# Mutations in a helical minibinder against a Clostridia Dabb family protein

The surface covered by this binder was a mostly helical stretch of a Dabb family protein from Clostridia, together with some adjoining loop residues. It offered a methionine and two prolines for nonpolar packing, surrounded by polar and charged side chains.

Target sequence: MIRHIVLFRIRDEFKDEIPQLVKNFYGMKGKIEGMLDLEAGQDVLHSERSYDLALITVFDSMASFQAYQTHPVHMPVKKRMHEVRSASVACDYEF

The binder had 63 residues and met this surface with two helices and its N-terminal loop.

Starting binder sequence: QKFTVRELRNAHNFTAEIHKDLVKGGDPEEDIQEARQDLMSLKTQLRAAIRAVRLGSVPAANQ

Predicted starting complex, target first:
């Protein structure tokens, strides 16, 4: 299995949109073959090293994760994240 | 998992907009290269989906 973790910093002018961005992530749930789990949430700590929200996804294989990268359900969500983020970091691990 | 021609065209157009914005914004080369790779993958899938429709391997309604 593959766990895909992304942390986002959101541009100041879009921070009020974060609840909707989380809803957009959950809108993908059940629509992507090979995605076993999806969790997303807004940061509550607001420390110096905090990001603003996280997306955590689980895929049954590397092939399913690679298909997710260009999946038509994912692309509009990815586009909005690109428009509103100031930074992102990722970690992908096998388990 | 199979996608229609219409779905793949939309995904390609979204990814092309991401790539354009990354290039214009002077974003890291790694991010630009990722979007370019996604575009190439979508072009390959779109070409195959169009070919499958033309050959009658899938109904035109799956475009």
């Amino acid at each position: 299995m593959i766990r895909h973790i992304v942390l986002f910093r959101i541009r100041d002018e879009f921070k009020d949109e974060i609840p909707q961005l989380v809803k957009n992530f959950y809108g993908m749930k059940g629509k992507i073959e090979g995605m076993l789990d999806l969790e997303a949430g807004q940061d509550v700590l607001h420390s110096e090293r905090s990001y603003d929200l996280a997306l955590i996804t689980v895929f049954d294989s590397m092939a399913s994760f690679q298909a997710y990268q260009t999946h038509p359900v994912h692309m509009p969500v990815k586009k909005r994240m690109h428009e509103v983020r100031s930074a992102s970091v990722a970690c992908d691990y096998e388990f | 998992q199979k996608f229609t021609v219409r779905e793949l065209r939309n995904a390609h157009n979204f990814t092309a907009e991401i790539h354009k914005d990354l290039v214009k914004g002077g974003d890291p080369e790694e991010d630009i290269q990722e979007a370019r790779q996604d575009l190439m993958s979508l072009k390959t899938q779109l070409r195959a989906a169009i070919r499958a429709v033309r050959l009658g391997s899938v109904p035109a309604a799956n475009q």

All structures here were predicted, and each mutation's effect came from comparing computed interfaces, with nothing measured. Every design was made from the best one so far, called the working design, and judged against it.

## T15→V

Binder T15, in helix 1, only grazed target M75. If valine was introduced here, binding was predicted to weaken, so threonine stayed. The variant could not be placed on the target with confidence. Valine has nearly the shape of threonine, with a methyl in place of the hydroxyl, so added hydrophobicity alone apparently did not suit this spot.

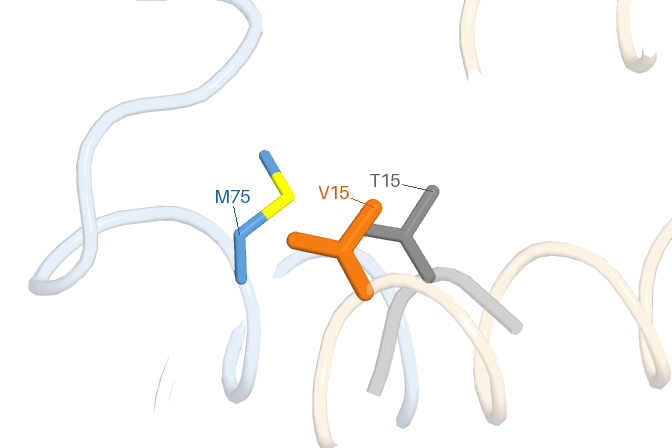
Binder T15→V near target M75, with the variant laid onto the earlier design's pose (old side chain gray, new one orange, target residues blue). Dashes in these pictures mark polar contacts in a single prediction; a bond that most other predictions lack is treated as absent in the text.

## D31→E

Binder D31, in helix 2, made marginal contact with target R85. With D31→E, predicted binding held steady, and the mutation was not kept. The longer glutamate formed a salt bridge with R85, while binder E34 lost its bridge to target K78. One ion pair may simply have offset the other.

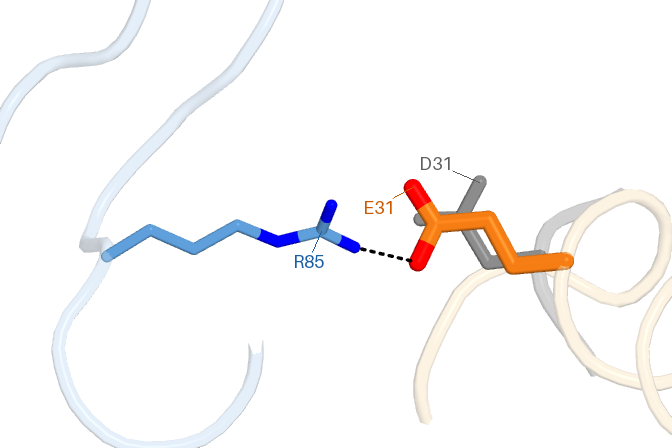
Binder D31→E beside target R85.

## I18→N

Binder I18, in helix 1, lay against target K78, K79 and H82. The asparagine variant's computed affinity seemed about the same as the working design's, and isoleucine remained. No reliable pose emerged, so contacts could not explain the tie, which was weak evidence that a polar residue fits here.

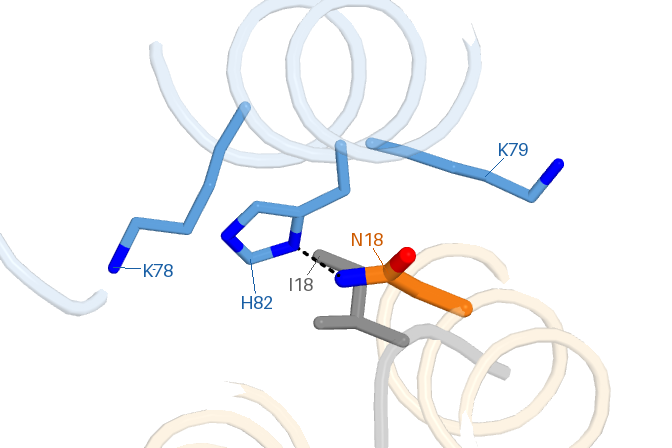
Binder I18→N with target K78, K79 and H82.

## E7→K

Binder E7, early in helix 1, rested on target P72. Applied to this binder, E7→K was predicted to be detrimental, and it was dropped. The bound arrangement was uncertain, but reversing a negative charge could plausibly be costly near a site already rich in lysine and arginine.

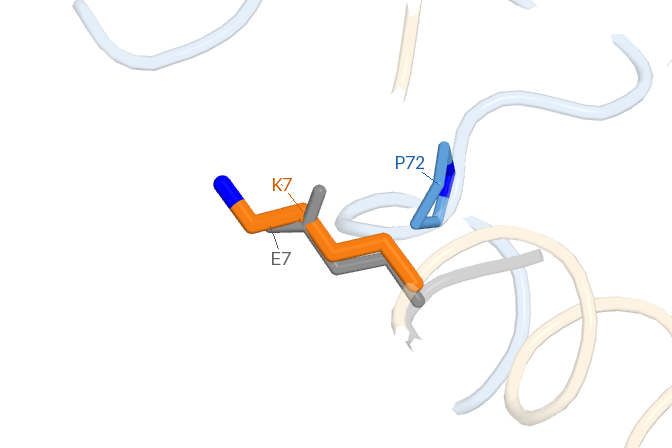
Binder E7→K beside target P72.

## L42→F

Binder L42, in helix 2, packed against target T70. When L42→F was evaluated for its effect on binding, the prediction was unfavorable, and leucine stayed. There was no trustworthy pose to inspect, though a rigid aromatic ring may have been harder to accommodate than leucine.

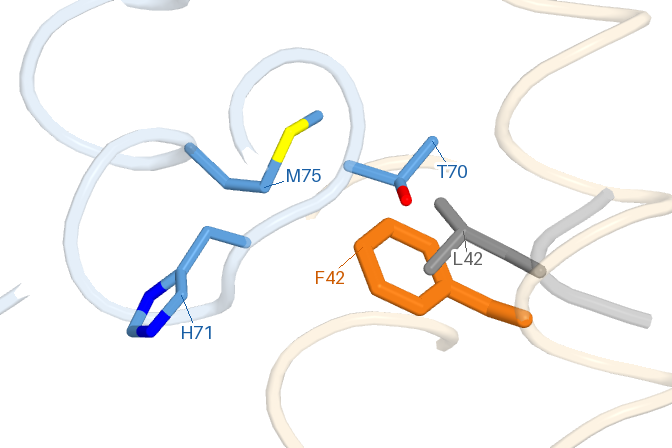
Binder L42→F with target T70, H71 and M75.

## G25→R

Binder G25, in helix 1, had no consistent contact with the target. If arginine took its place, binding was expected to improve, and G25→R entered the working design. R25 formed a hydrogen bond to the backbone of target H82, although it also approached the positive charges of target R11 and R85. The bond presumably outweighed the repulsion, and replacing a flexible glycine may also have steadied the helix.

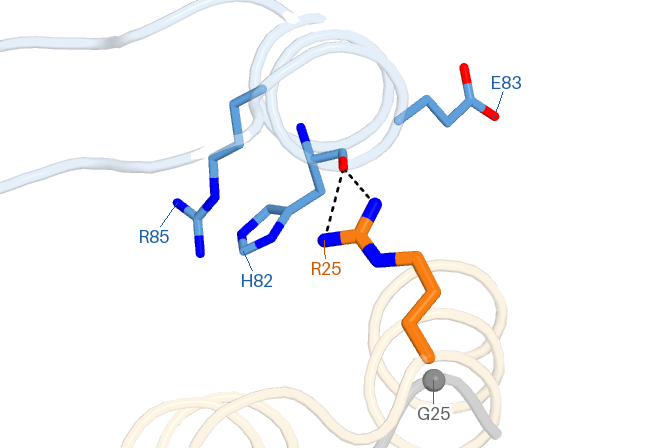
Binder G25→R with target H82, E83 and R85.

## R25→Q

This mutation put neutral glutamine in place of binder R25, which bonded to the target H82 backbone near R11 and R85. With R25→Q, modelled binding weakened, so arginine was retained. Glutamine made no lasting target contact. Because it also suits a helix and avoids the charge repulsion, the comparison suggested that arginine's reach to the backbone was what mattered.

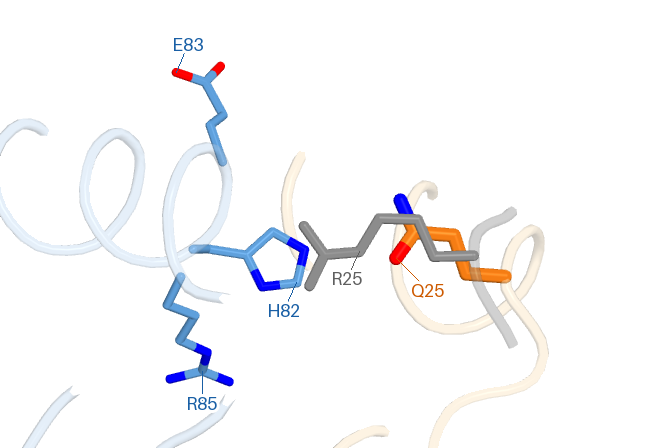
Binder R25→Q with target H82, E83 and R85.

## F14→I

Binder F14, in helix 1, covered target M75, P76 and K79. The isoleucine variant's predicted affinity appeared higher than the working design's, and F14→I was carried forward alongside R25. I14 touched the same residues, so a change of partners did not explain the gain. The smaller aliphatic side chain may have fitted them more comfortably than a flat ring.

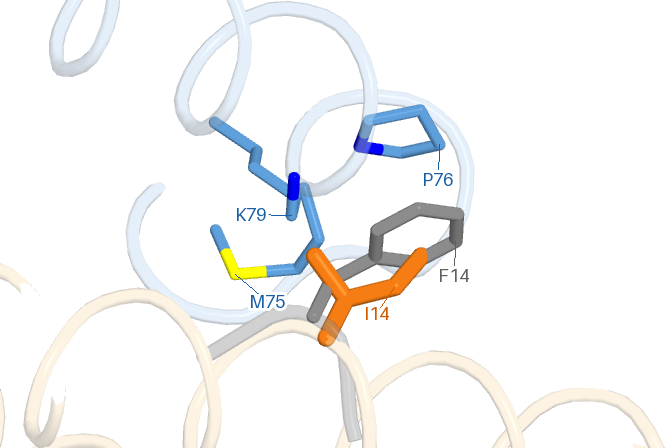
Binder F14→I against target M75, P76 and K79.

## T15→A

Binder T15 still made only glancing contact with target M75. Applied to the working design, T15→A was predicted to be strongly beneficial, and it joined I14 and R25. Alanine itself hardly reached M75, but binder L42, on the other helix, now packed against that methionine. Trimming the side chain probably let the surrounding surfaces settle together, which would also explain why threonine-sized valine had not helped.

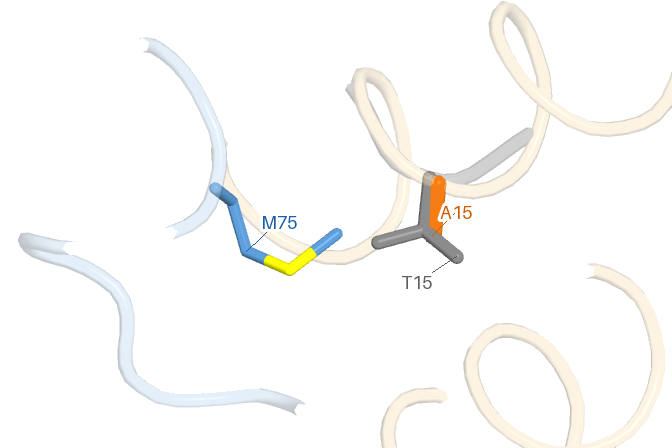
Binder T15→A near target M75.

## F3→W

Binder F3, in the N-terminal loop, leaned on target H71 and P72. F3→W was assessed, and the computed verdict on binding was unfavorable, leaving phenylalanine in place. Tryptophan kept both partners, but binder E7 lost contact with target P72, and binder A11 with target M75. The larger ring may have nudged the start of helix 1 away.

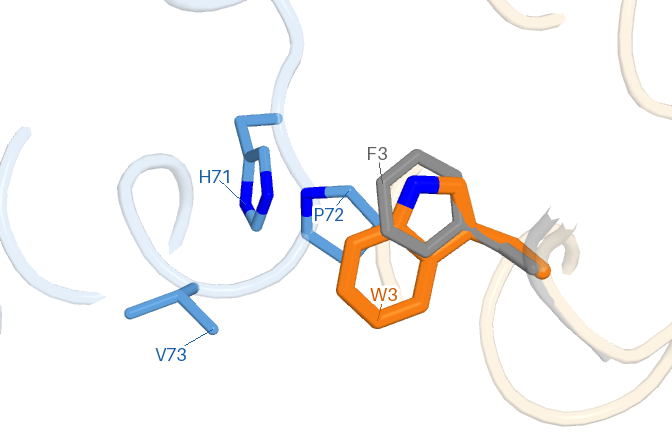
Binder F3→W with target H71, P72 and V73.

## Q1→M

Binder Q1, at the tip of the same loop, touched target E33. If methionine was substituted, binding was predicted to stay about the same, and the working design kept glutamine. M1 found no steady partner, suggesting that the contact with E33 was worth little, as is common at a flexible chain end.

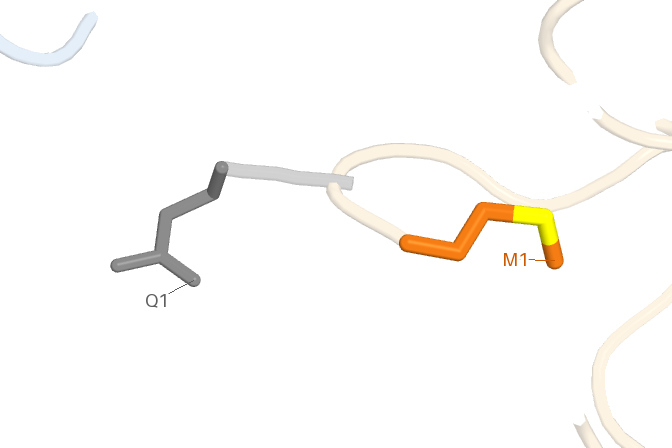
Binder Q1→M, with the old binder laid onto the new pose and no target residue close enough to draw.

## R51→L

Binder R51, in helix 2, did not regularly touch the target. With R51→L, computed binding was essentially unchanged, and the mutation was left out. Leucine did not engage the target either, so this position probably lay too far from the interface for its charge to matter much.

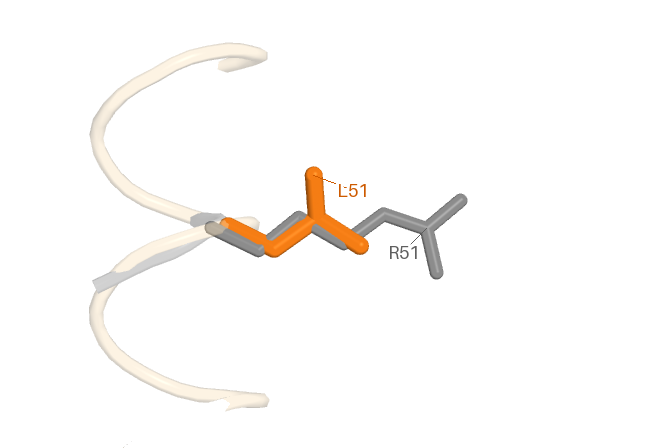
Binder R51→L, with no target residue near enough to show.

## I18→K

Binder I18 sat among target K78, K79 and H82. The lysine variant's predicted affinity came out far below that of the working design, which kept isoleucine. No dependable pose was obtained. A likely cause was the placement of a positive charge beside two target lysines, where isoleucine had offered an uncharged packing surface.

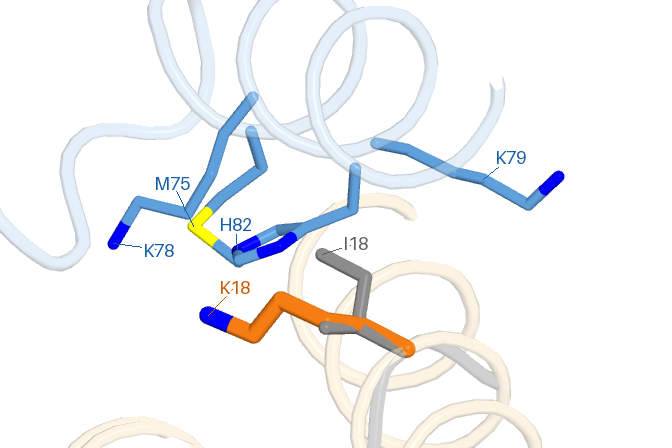
Binder I18→K, laid onto the earlier design's pose, with target M75, K78, K79 and H82.

## E7→D

This mutation shortened binder E7, which contacted target P72, by one methylene. In this binder, E7→D was predicted to be neutral for binding, and glutamate stayed. Aspartate still reached P72. Taken with the earlier lysine result, this suggested that charge mattered more here than the exact length of the acid.

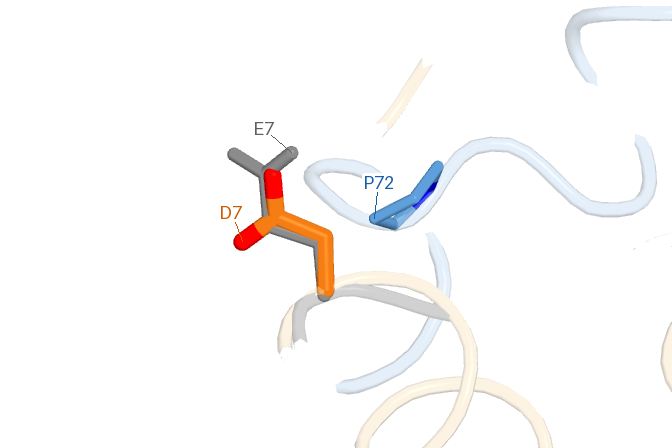
Binder E7→D beside target P72.

## A15→E

Binder A15 just brushed target M75. A15→E was evaluated for its effect on binding, and the prediction went against it, so alanine remained. Glutamate packed against M75 and formed a salt bridge with target K78, but binder L42 lost its hold on M75. The new contacts apparently could not repay the cost of bulk at a position where the smallest residue tried had fared best.

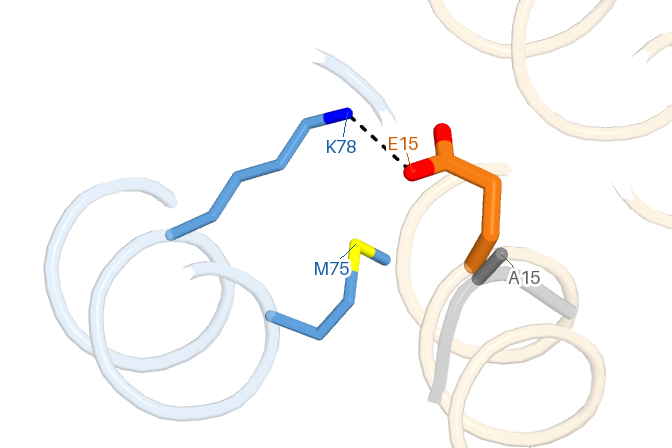
Binder A15→E with target M75 and K78.

## I18→W

Binder I18 bore on target K78, K79 and H82. If tryptophan was introduced, binding was expected to weaken sharply, and the mutation was rejected. W18 kept those partners and added target M75. Binder E34 gained a salt bridge to target K78, while binder E17 lost its bridge to target K79. The large ring may have forced a poorer fit around the two lysines despite touching more of the target.

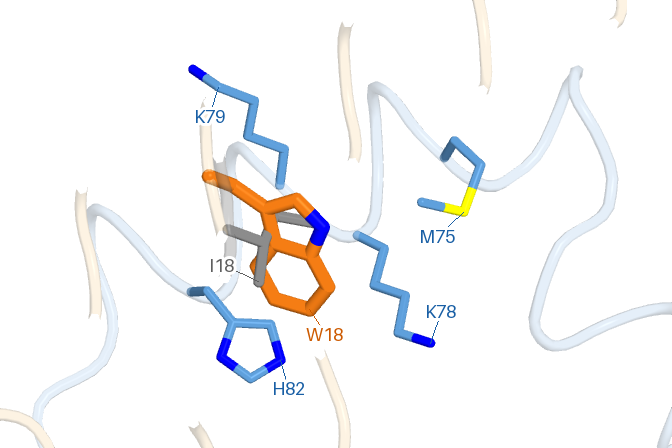
Binder I18→W with target M75, K78, K79 and H82.

## A11→I

Binder A11, in helix 1, nestled against target P72 and M75. With A11→I, predicted binding fell steeply, so alanine was kept. Isoleucine touched the same pair, but binder E7 came off P72, binder L42 came off M75, and binder Q45 lost its hydrogen bond to target T70. Losses on both helices suggested that the branched side chain acted as a wedge.

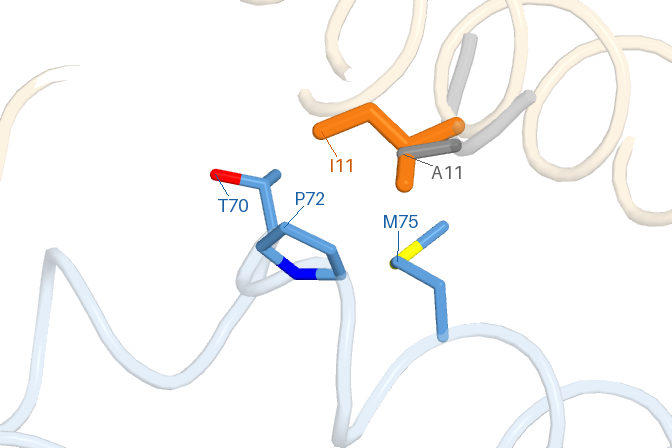
Binder A11→I with target T70, P72 and M75.

## Q1→N

Binder Q1 lay against target E33. Seemingly, the asparagine variant's modelled affinity was on a par with that of the working design, which was left as it was. The shorter amide made no persistent target contact. As with methionine, giving up E33 appeared to cost little.

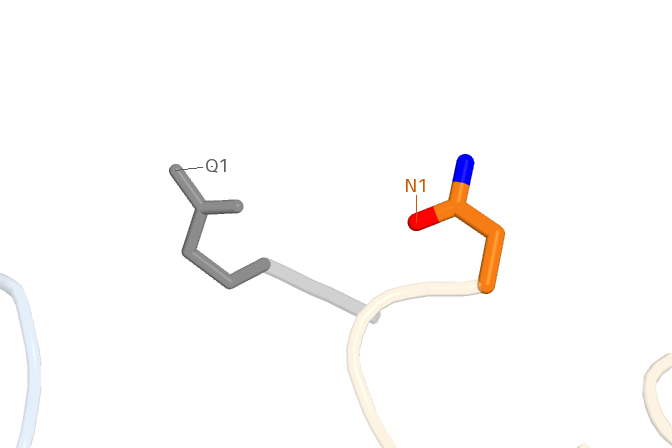
Binder Q1→N, with the old binder laid onto the new pose and no target residue within drawing range.

## L42→H

Binder L42 by now contacted both T70 and M75 on the target. Applied here, L42→H was predicted to harm binding, and it was not adopted. Histidine retained both partners, but binder A11 lost its packing with M75, and binder D38 with T70. As with phenylalanine, a flat ring probably fitted less well than leucine, and histidine's polarity may have added to the cost beside methionine.

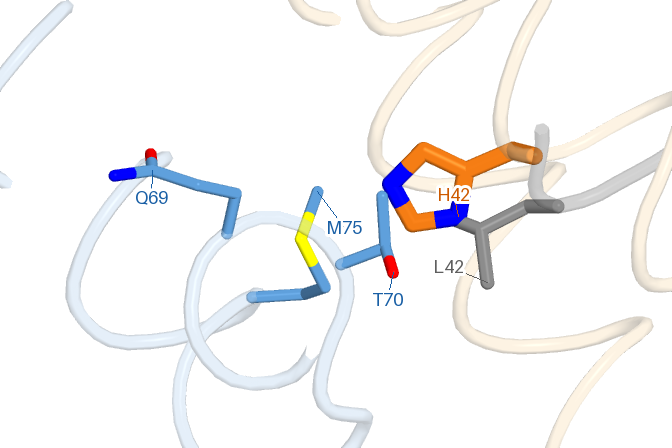
Binder L42→H with target Q69, T70 and M75.

## The resulting design and what the target wants

The best design overall carried F14→I, T15→A and G25→R. It was predicted to bind far better than the starting sequence, and its interface was modelled with confidence.

Final binder sequence: QKFTVRELRNAHNIAAEIHKDLVKRGDPEEDIQEARQDLMSLKTQLRAAIRAVRLGSVPAANQ

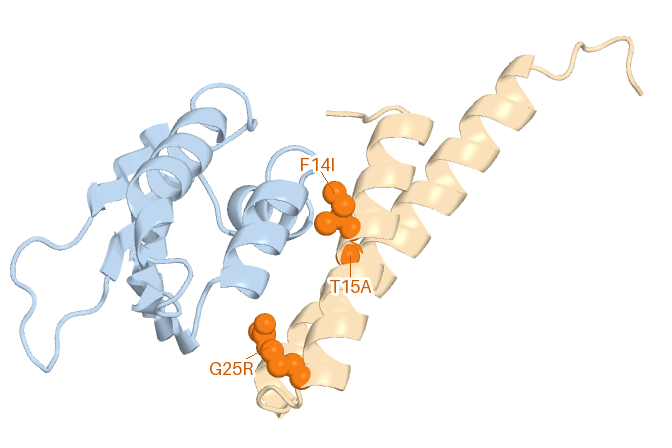
The whole final complex, with the target pale blue, the binder pale orange and the side chains that differ from the start as orange spheres.

The predictions favored a close fit of small and medium nonpolar side chains around target P72, M75 and P76. On binder helix 1, that meant alanine at positions 11 and 15 and isoleucine at 14. Isoleucine also suited position 18, beside target K78, K79 and H82, although asparagine gave an uncertain tie in the starting background. Binder L42 covered target T70 and M75 from helix 2, and binder F3 covered target H71 and P72 from the loop.

Around that core, the favored design paired acids with the target's positive charges: binder E17 with target K79, binder D38 with target K78, and binder D31 with target R85. Binder Q45 hydrogen-bonded to target T70, though none of these contacts had its contribution isolated. Either acid served at binder position 7, and position 25 did best with arginine, which reached the target H82 backbone. The mutations at binder positions 1 and 51 made little difference.

The predictions argued against lysine at binder positions 7 and 18, larger residues at 11 and 15, tryptophan at 3 and 18, and aromatic rings at 42. In general, they favored side chains that left their neighbors' contacts intact over bulkier ones that touched more of the target themselves.